Designing a minibinder against acyl carrier protein

Target, acyl carrier protein: MLNERIKNALHVLNQEVNSIDKSTDRYKVMHEIKQELESINKGEWWYLQPEYQTRELNDVEKEIVKFITTRYCDTSENDVSANFNLTKLEVEEKFNFDWLDWLEMVMELEEKFNVEVDEKFENNETKLYELAEHIQNML

Starting binder: SKIEKKIEKIEEKLKKLHKDFVENFENPDKEKVVKDFEEILDQIRKIKNFKNSMRKVRIVIQALKESKDKDEIFYIVEKLSILLLALINRLKQ

A model of the two together, with the target as the first chain:
């Protein structure tokens, strides 16, 4: 199975990454390859493709980008749009959001699109693209 | 309409709650603010029950009840005011 081959490759890469000097270019490359394989194993590889990085945002995604860039001035619209694979917890850390900022964003989206976000999309493991898709599917 | 006037009264109550709280920031009456937020939320529910959105607001009200730090209390009150205004705006749609 493809998943088993990916899991075996991850096992080997983990062993090699742990044995490599973290200051070397080799470590950096091997670590990046490991991260790509982990995303493939989770079914998230499409967010790593160059065409996703430059894709045109839908209206829901634009509002999410606007909310984050309005409140976190150290980031750009491209930086936010490239990180829609991040979880709620990772977004909070990257953009200096707390749990109340996340709730404010969700309720602003509910207001603007006149929807109610299902609670199953609000846990710490919810990814930005999952939230955006959930709202888009209700439009 | 009668519903539009009810919505306006709820919005005015929220604005007054926020103004009174900010003017008394040195000695905040948390118990009164919690009661006022709960009354506003119930008044909104009687017009339209935004089930999931109201659950989110109740979680934040509970966090306010448990907060002991003055700066945290003011922060949560500001957030609750924003969240309740979002619900009031949805009533106007």
């Amino acid at each position: 199975m493809l998943n088993e081959r990916i899991k075996n490759a991850l096992h080997v890469l983990n062993q090699e990454v742990n044995s490599i000097d973290k200051s070397t270019d080799r470590y950096k490359v091997m670590h990046e390859i490991k991260q790509e394989l982990e995303s493939i194993n989770k079914g998230e590889w499409w967010y790593l493709q160059p065409e996703y990085q430059t894709r045109e945002l839908n209206d829901v995604e634009k509002e999410i980008v606007k909310f984050i860039t309005t409140r976190y001035c150290d980031t750009s619209e491209n930086d936010v749009s490239a990180n829609f694979n991040l979880t709620k917890l990772e977004v909070e850390e990257k953009f200096n959001f707390d749990w109340l900022d996340w709730l404010e964003m969700v309720m602003e989206l509910e207001e603007k699109f006149n929807v109610e976000v299902d609670e199953k999309f609000e846990n710490n493991e919810t990814k930005l693209y999952e939230l955006a898709e959930h709202i888009q599917n209700m439009l | 309409s009668k519903i539009e006037k009810k919505i306006e009264k709820i919005e005015e109550k929220l604005k007054k709650l926020h103004k009174d709280f900010v003017e008394n920031f040195e000695n905040p009456d948390k118990e009164k603010v919690v009661k006022d937020f709960e009354e506003i939320l119930d008044q909104i529910r009687k017009i339209k029950n935004f089930k999931n959105s109201m659950r989110k607001v109740r979680i934040v009200i509970q966090a306010l009840k448990e907060s002991k730090d003055k700066d945290e209390i003011f922060y949560i009150v500001e957030k609750l005011s924003i969240l309740l205004l979002a619900l009031i705006n949805r009533l106007k749609q």

All structures and changes in binding described here were predicted by computation, not measured.

The first variant, with histidine in place of the binder's Tyr75, was predicted to bind more strongly than its parent, the starting design. On helix 4, the tyrosine had hydrogen-bonded to target Asp98 and rested against target Leu100. Histidine kept only the hydrogen bond, while binder Lys56 gained one to the backbone of target Val117. A smaller polar ring apparently sufficed beside the aspartate, and this variant became the parent.

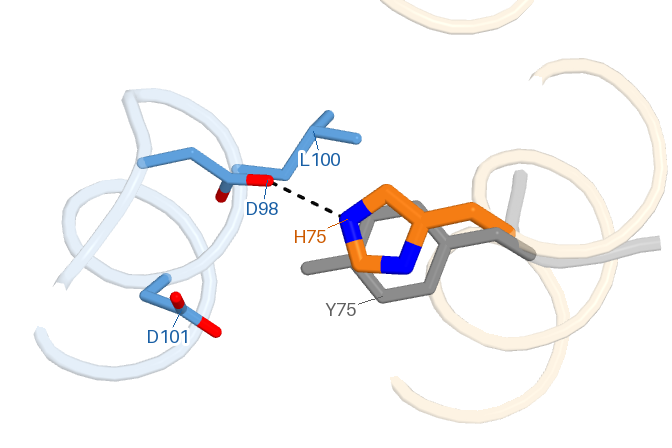
Histidine in place of Tyr75 near target Asp98, Leu100 and Asp101, with the old side chain gray, the new one orange and target residues blue. Here and below, any dashes link polar atoms that lie close in one sampled model; the discussion ignores those that don't recur across predictions.

With arginine in place of Lys56 on helix 3, the binder ranked alongside the parent in predicted binding. Arginine kept the salt bridge to target Glu110 and added one to Glu122, but lost contact with Val106, and binder Lys51 and Ser53 lost hydrogen bonds to target Glu116. Gains and losses seemed to cancel, and the parent stayed.

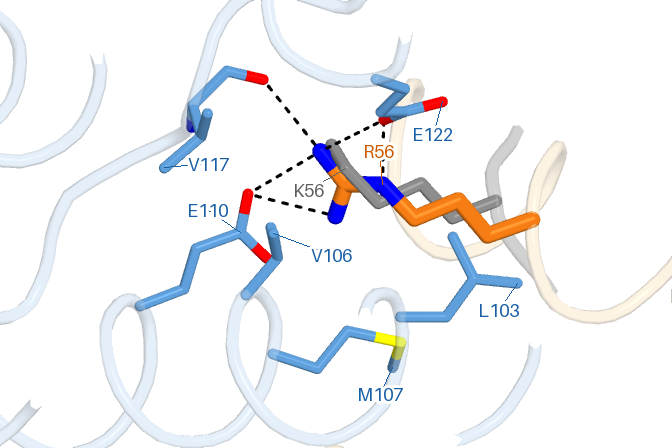
Arginine in place of Lys56, with target Val106, Glu110 and Glu122.

The modelled effect of lysine in place of Ser53 and tyrosine in place of Lys56 was a large drop in binding. Both original residues had made polar contacts with target Glu110, and the variant could not be placed reliably. Removing a buried positive charge or crowding the serine's site might have been responsible, but the two replacements were not separated.

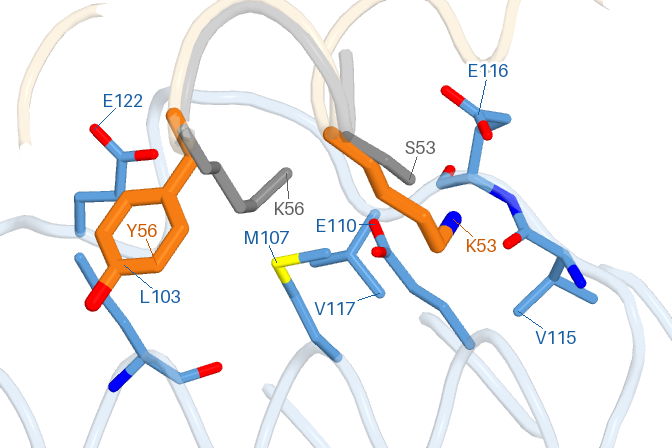
Lysine in place of Ser53 and tyrosine in place of Lys56, laid onto the parent's pose near target Met107, Glu110 and Glu116.

Asparagine in place of Ala86 and methionine in place of Gln93 made a binder predicted to be about equivalent to the parent, which was retained. The alanine, on helix 4, had touched target Glu111, whereas asparagine only grazed that area. At the binder's tail, methionine traded a hydrogen bond to the Glu111 backbone for packing against the same residue, apparently for no net gain.

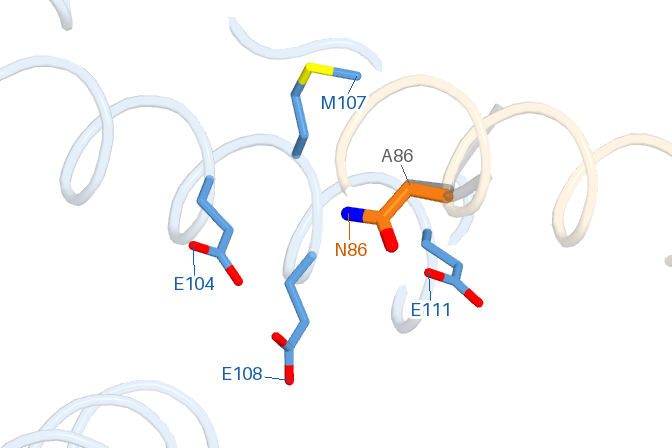
Asparagine in place of Ala86, with target Glu104, Met107, Glu108 and Glu111.

The variant with arginine in place of Lys56 and methionine in place of Leu83 was computed to bind about as well as the parent and was set aside. Arginine again bridged to target Glu122, while binder Ser53 and Arg90 lost polar contacts with target Glu116. The methionine, on helix 4, kept leucine's contact with target Met107 but not Glu104, suggesting some latitude among nonpolar side chains here.

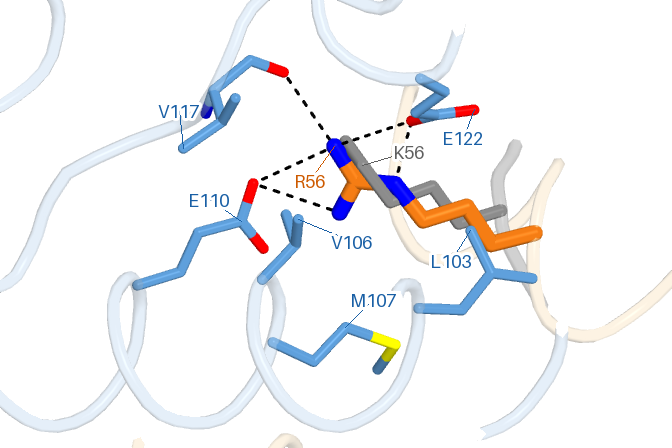
Arginine in place of Lys56, with target Leu103, Met107, Glu110 and Glu122.

With leucine in place of Ile59 and alanine in place of Arg90, predicted binding fell far below the parent's, and no dependable pose emerged. Ile59 on helix 3 had leaned on target Trp99. Arg90 on helix 4 had formed salt bridges with target Glu110 and Glu116 and a hydrogen bond to the Val115 backbone. Alanine can make none of these bonds, so it was the likelier cause, although the pair could not establish that.

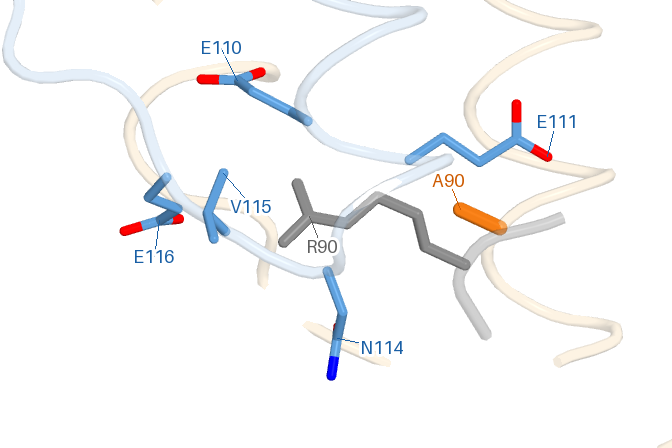
Alanine in place of Arg90, with target Glu110, Val115 and Glu116.

Asparagine in place of Arg90, on its own, sharply reduced predicted engagement of the target and again left the pose uncertain. Asparagine is polar but short and neutral, so this acidic patch probably required arginine's reach, its charge, or both.

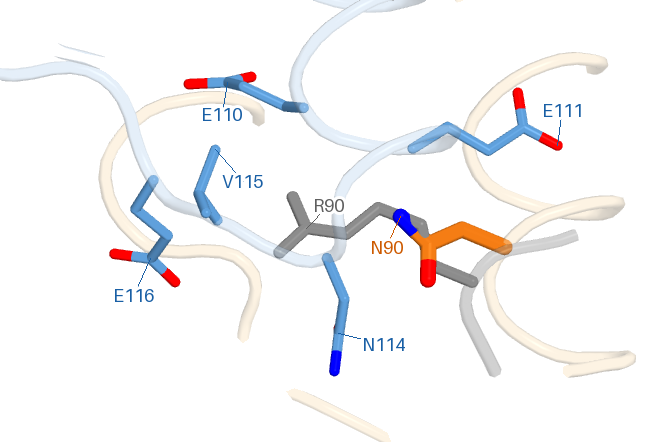
Asparagine in place of Arg90, with target Glu110, Glu111, Val115 and Glu116.

Relative to the parent, glutamine in place of Asn52 and methionine in place of Ile59 made a better predicted binder. Both lay on helix 3. Glutamine preserved the backbone hydrogen bond and packing with target Glu116 and, being one carbon longer, also reached Val117. Methionine lay against target Trp99, as isoleucine had. Either added reach or a more flexible fit could have helped, and both replacements entered the new parent.

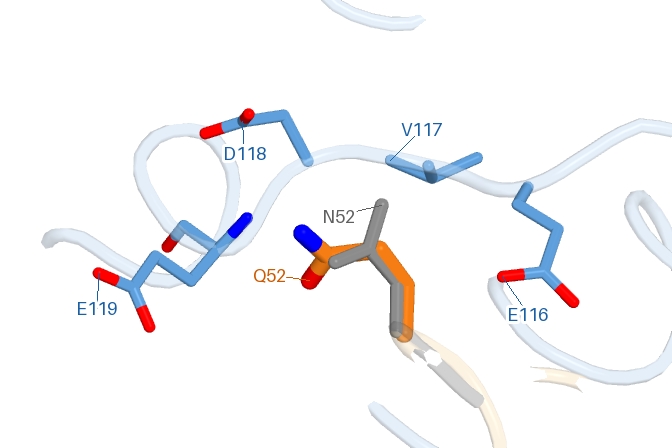
Glutamine in place of Asn52, with target Glu116, Val117, Asp118 and Glu119.

The variant with valine in place of His75 was predicted to be a far weaker binder, with no trustworthy placement on the target. Histidine, like tyrosine before it, had hydrogen-bonded to target Asp98. Valine's short hydrocarbon side chain cannot, which plausibly explained the loss.

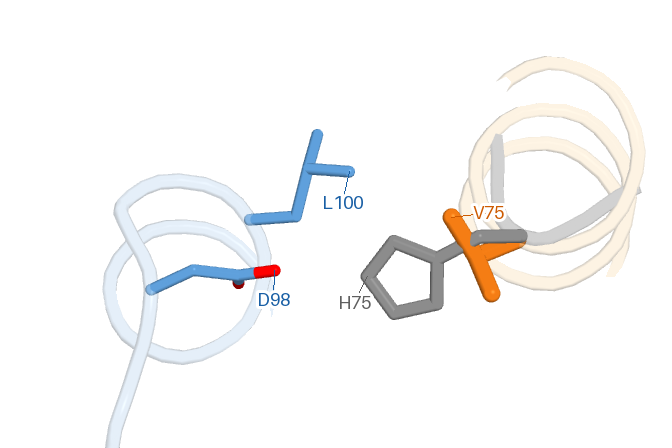
Valine in place of His75, laid onto the parent's pose near target Asp98 and Leu100.

With tryptophan in place of Phe50 and threonine in place of Arg55, the binder ranked below the parent in modelled affinity. The larger loop residue made fuller contact with target Glu116. However, threonine on helix 3 gave up arginine's salt bridges to target Glu119 and Glu122, and binder Lys56 also let go of Glu122. Lost charge pairing may have outweighed the extra packing, though neither replacement was tested alone.

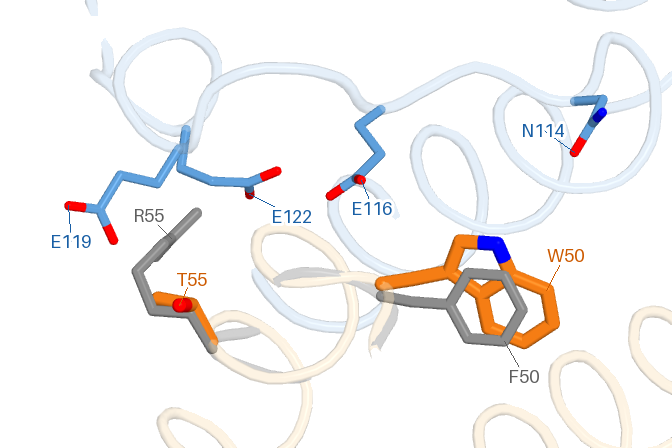
Tryptophan in place of Phe50 and threonine in place of Arg55, with target Glu116, Glu119 and Glu122.

The computed effect of aspartate in place of Gln52 and tyrosine in place of Arg90 was a severe loss of binding. The complex was too uncertain to read contacts from, as with the earlier removals of Arg90. Tyrosine could not supply the salt bridge to target Glu116, and aspartate may have added repulsion near that same residue.

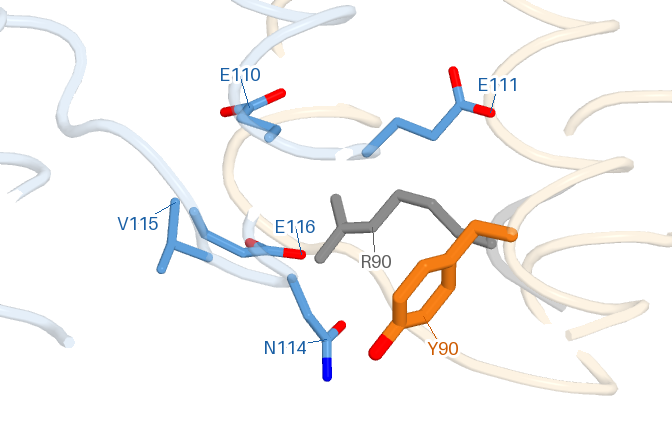
Tyrosine in place of Arg90, laid onto the parent's pose near target Glu110, Glu111 and Glu116.

Lysine in place of Glu23 and phenylalanine in place of Leu83 left predicted binding about the same, and neither was kept. Position 23, on helix 1, had no lasting contact with the target before or after. Phenylalanine added target Leu103 to leucine's contacts, while binder Ser53 took over from Val57 against target Met107. The added bulk seemed to rearrange the packing without improving it.

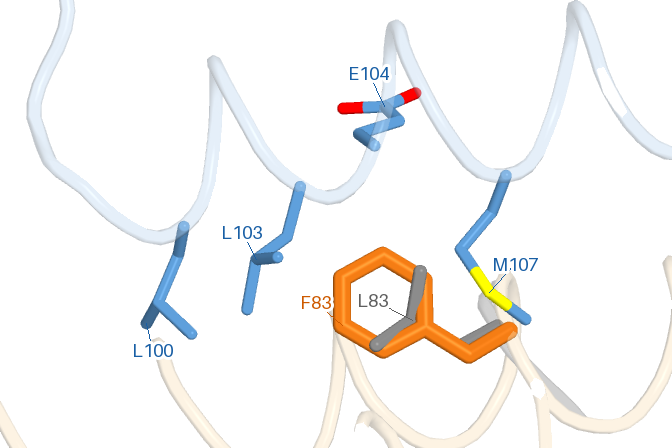
Phenylalanine in place of Leu83, with target Leu103, Glu104 and Met107.

The variant with glutamate in place of Gln52 was predicted to be about as effective as the parent, which stayed. Glutamate kept the contacts with target Glu116 and Val117, including a backbone hydrogen bond that needs no particular side chain. It also touched target Asp118, where like charges may have offset any benefit.

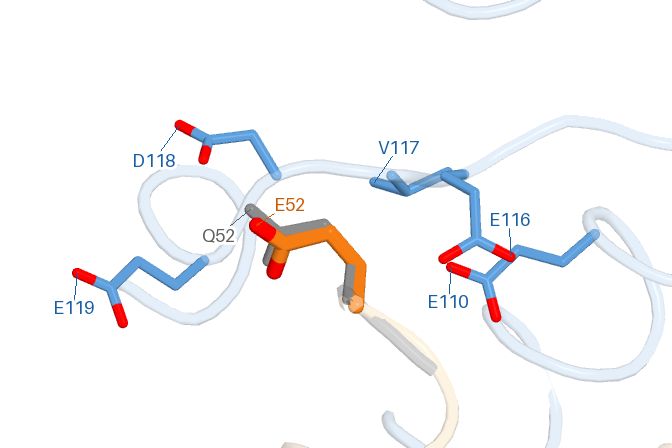
Glutamate in place of Gln52, with target Glu116, Val117 and Asp118.

With valine in place of Leu87 on helix 4, expected binding was roughly level with the parent's, and the replacement was not adopted. The shorter side chain nearly lost touch with target Met107, while binder Arg90 gained a hydrogen bond to target Asn114. Close packing from position 87 thus appeared dispensable.

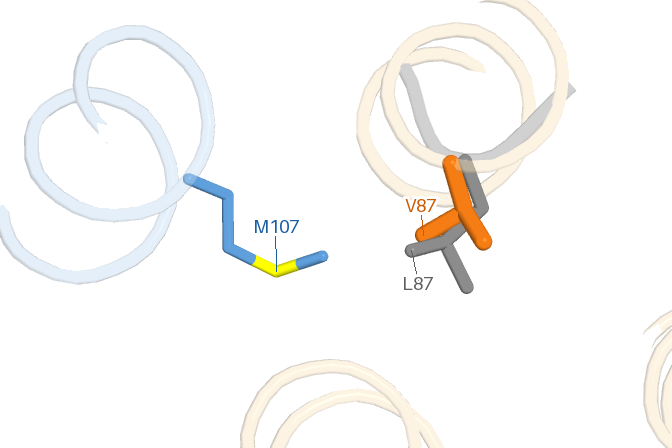
Valine in place of Leu87, with target Met107.

Tryptophan in place of Ala86 and arginine in place of Gln93 reduced predicted engagement of the target. Tryptophan covered target Met107, Glu108 and Glu111, where alanine had made little contact, and arginine added a hydrogen bond to the backbone of target Lys112. Binder Asn89 lost its hydrogen bond to target Glu111, but the contacts did not clearly explain the decline.

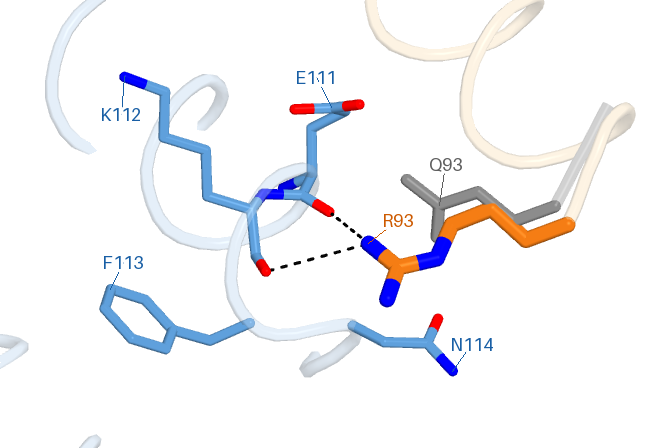
Arginine in place of Gln93, with target Glu111, Lys112, Phe113 and Asn114.

Relative to the parent, valine in place of Leu83 and leucine in place of Ala86 gave a stronger predicted binder, which became the new parent. Valine withdrew from target Glu104 but held Met107, and leucine settled against Met107, Glu108 and Glu111. Binder Val60 reached target Leu103 and binder Arg90 regained a salt bridge to target Glu110, although the bridges to target Glu122 and the hydrogen bond from binder Asn89 disappeared. Shifting bulk along helix 4 may have seated it better, with the credit belonging to the pair.

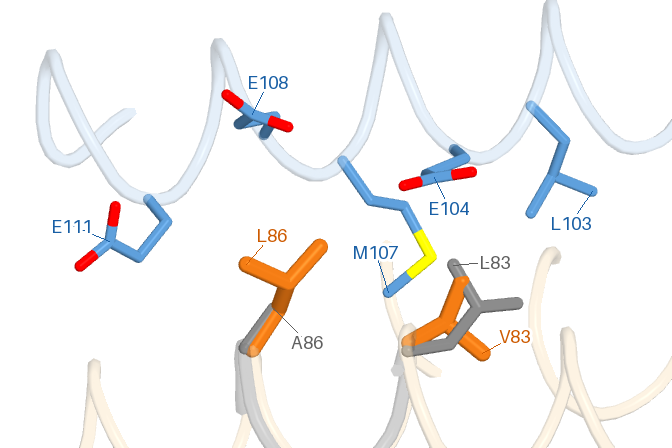
Valine in place of Leu83 and leucine in place of Ala86, with target Glu104, Met107, Glu108 and Glu111.

The variant with arginine in place of Lys56 and methionine in place of His75 was predicted to bind more weakly than the parent. Salt bridges to target Glu122 returned, but methionine lost the hydrogen bond to target Asp98, and binder Gln52 lost contacts with target Val117, Asp118 and Glu119. Since arginine had been neutral in an earlier parent, losing the histidine was the more probable cause.

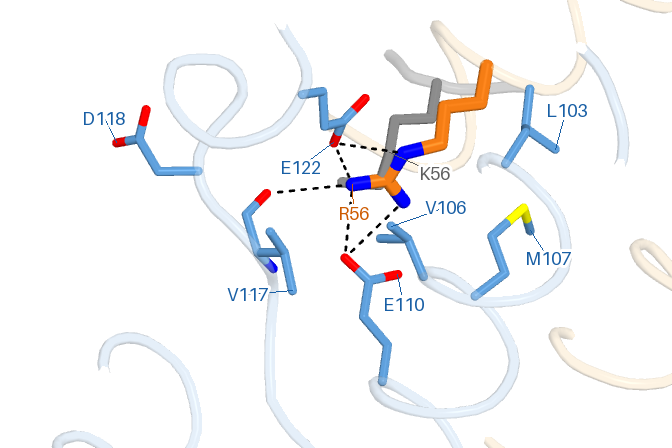
Arginine in place of Lys56, with target Glu110, Val117, Asp118 and Glu122.

The best design therefore carried Gln52, Met59, His75, Val83 and Leu86. Its interface was modelled with confidence, and it was predicted to bind far better than the starting design.

Final binder: SKIEKKIEKIEEKLKKLHKDFVENFENPDKEKVVKDFEEILDQIRKIKNFKQSMRKVRMVIQALKESKDKDEIFHIVEKLSIVLLLLINRLKQ

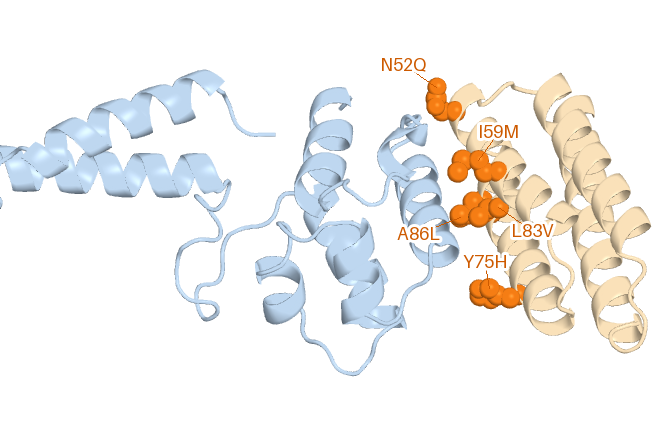
The whole final complex, with the target pale blue, the binder pale orange and side chains that differ from the start as orange spheres.

Overall, the predictions favored a binder whose helices 3 and 4 covered the target's nonpolar Trp99, Leu100, Leu103 and Met107 and met the surrounding acids with positive charges. On the binder, Arg90 was the clearest requirement, and position 75 did best with histidine, a hydrogen-bond partner for target Asp98. Position 56 accepted lysine or arginine against target Glu110, and Arg55 appeared worth keeping. Binder Val60, Ala63 and Lys79 also lined the interface but were never varied.

The predictions also favored moderately sized nonpolar side chains over target Met107, namely binder Val83 together with Leu86, and the pairing of Gln52 with Met59. They disfavored removing Arg90 or putting valine at position 75 and, less certainly because these came in pairs, tyrosine at 56, threonine at 55, methionine at 75 and tryptophan at 86. Extra contacts alone did not ensure better predicted binding.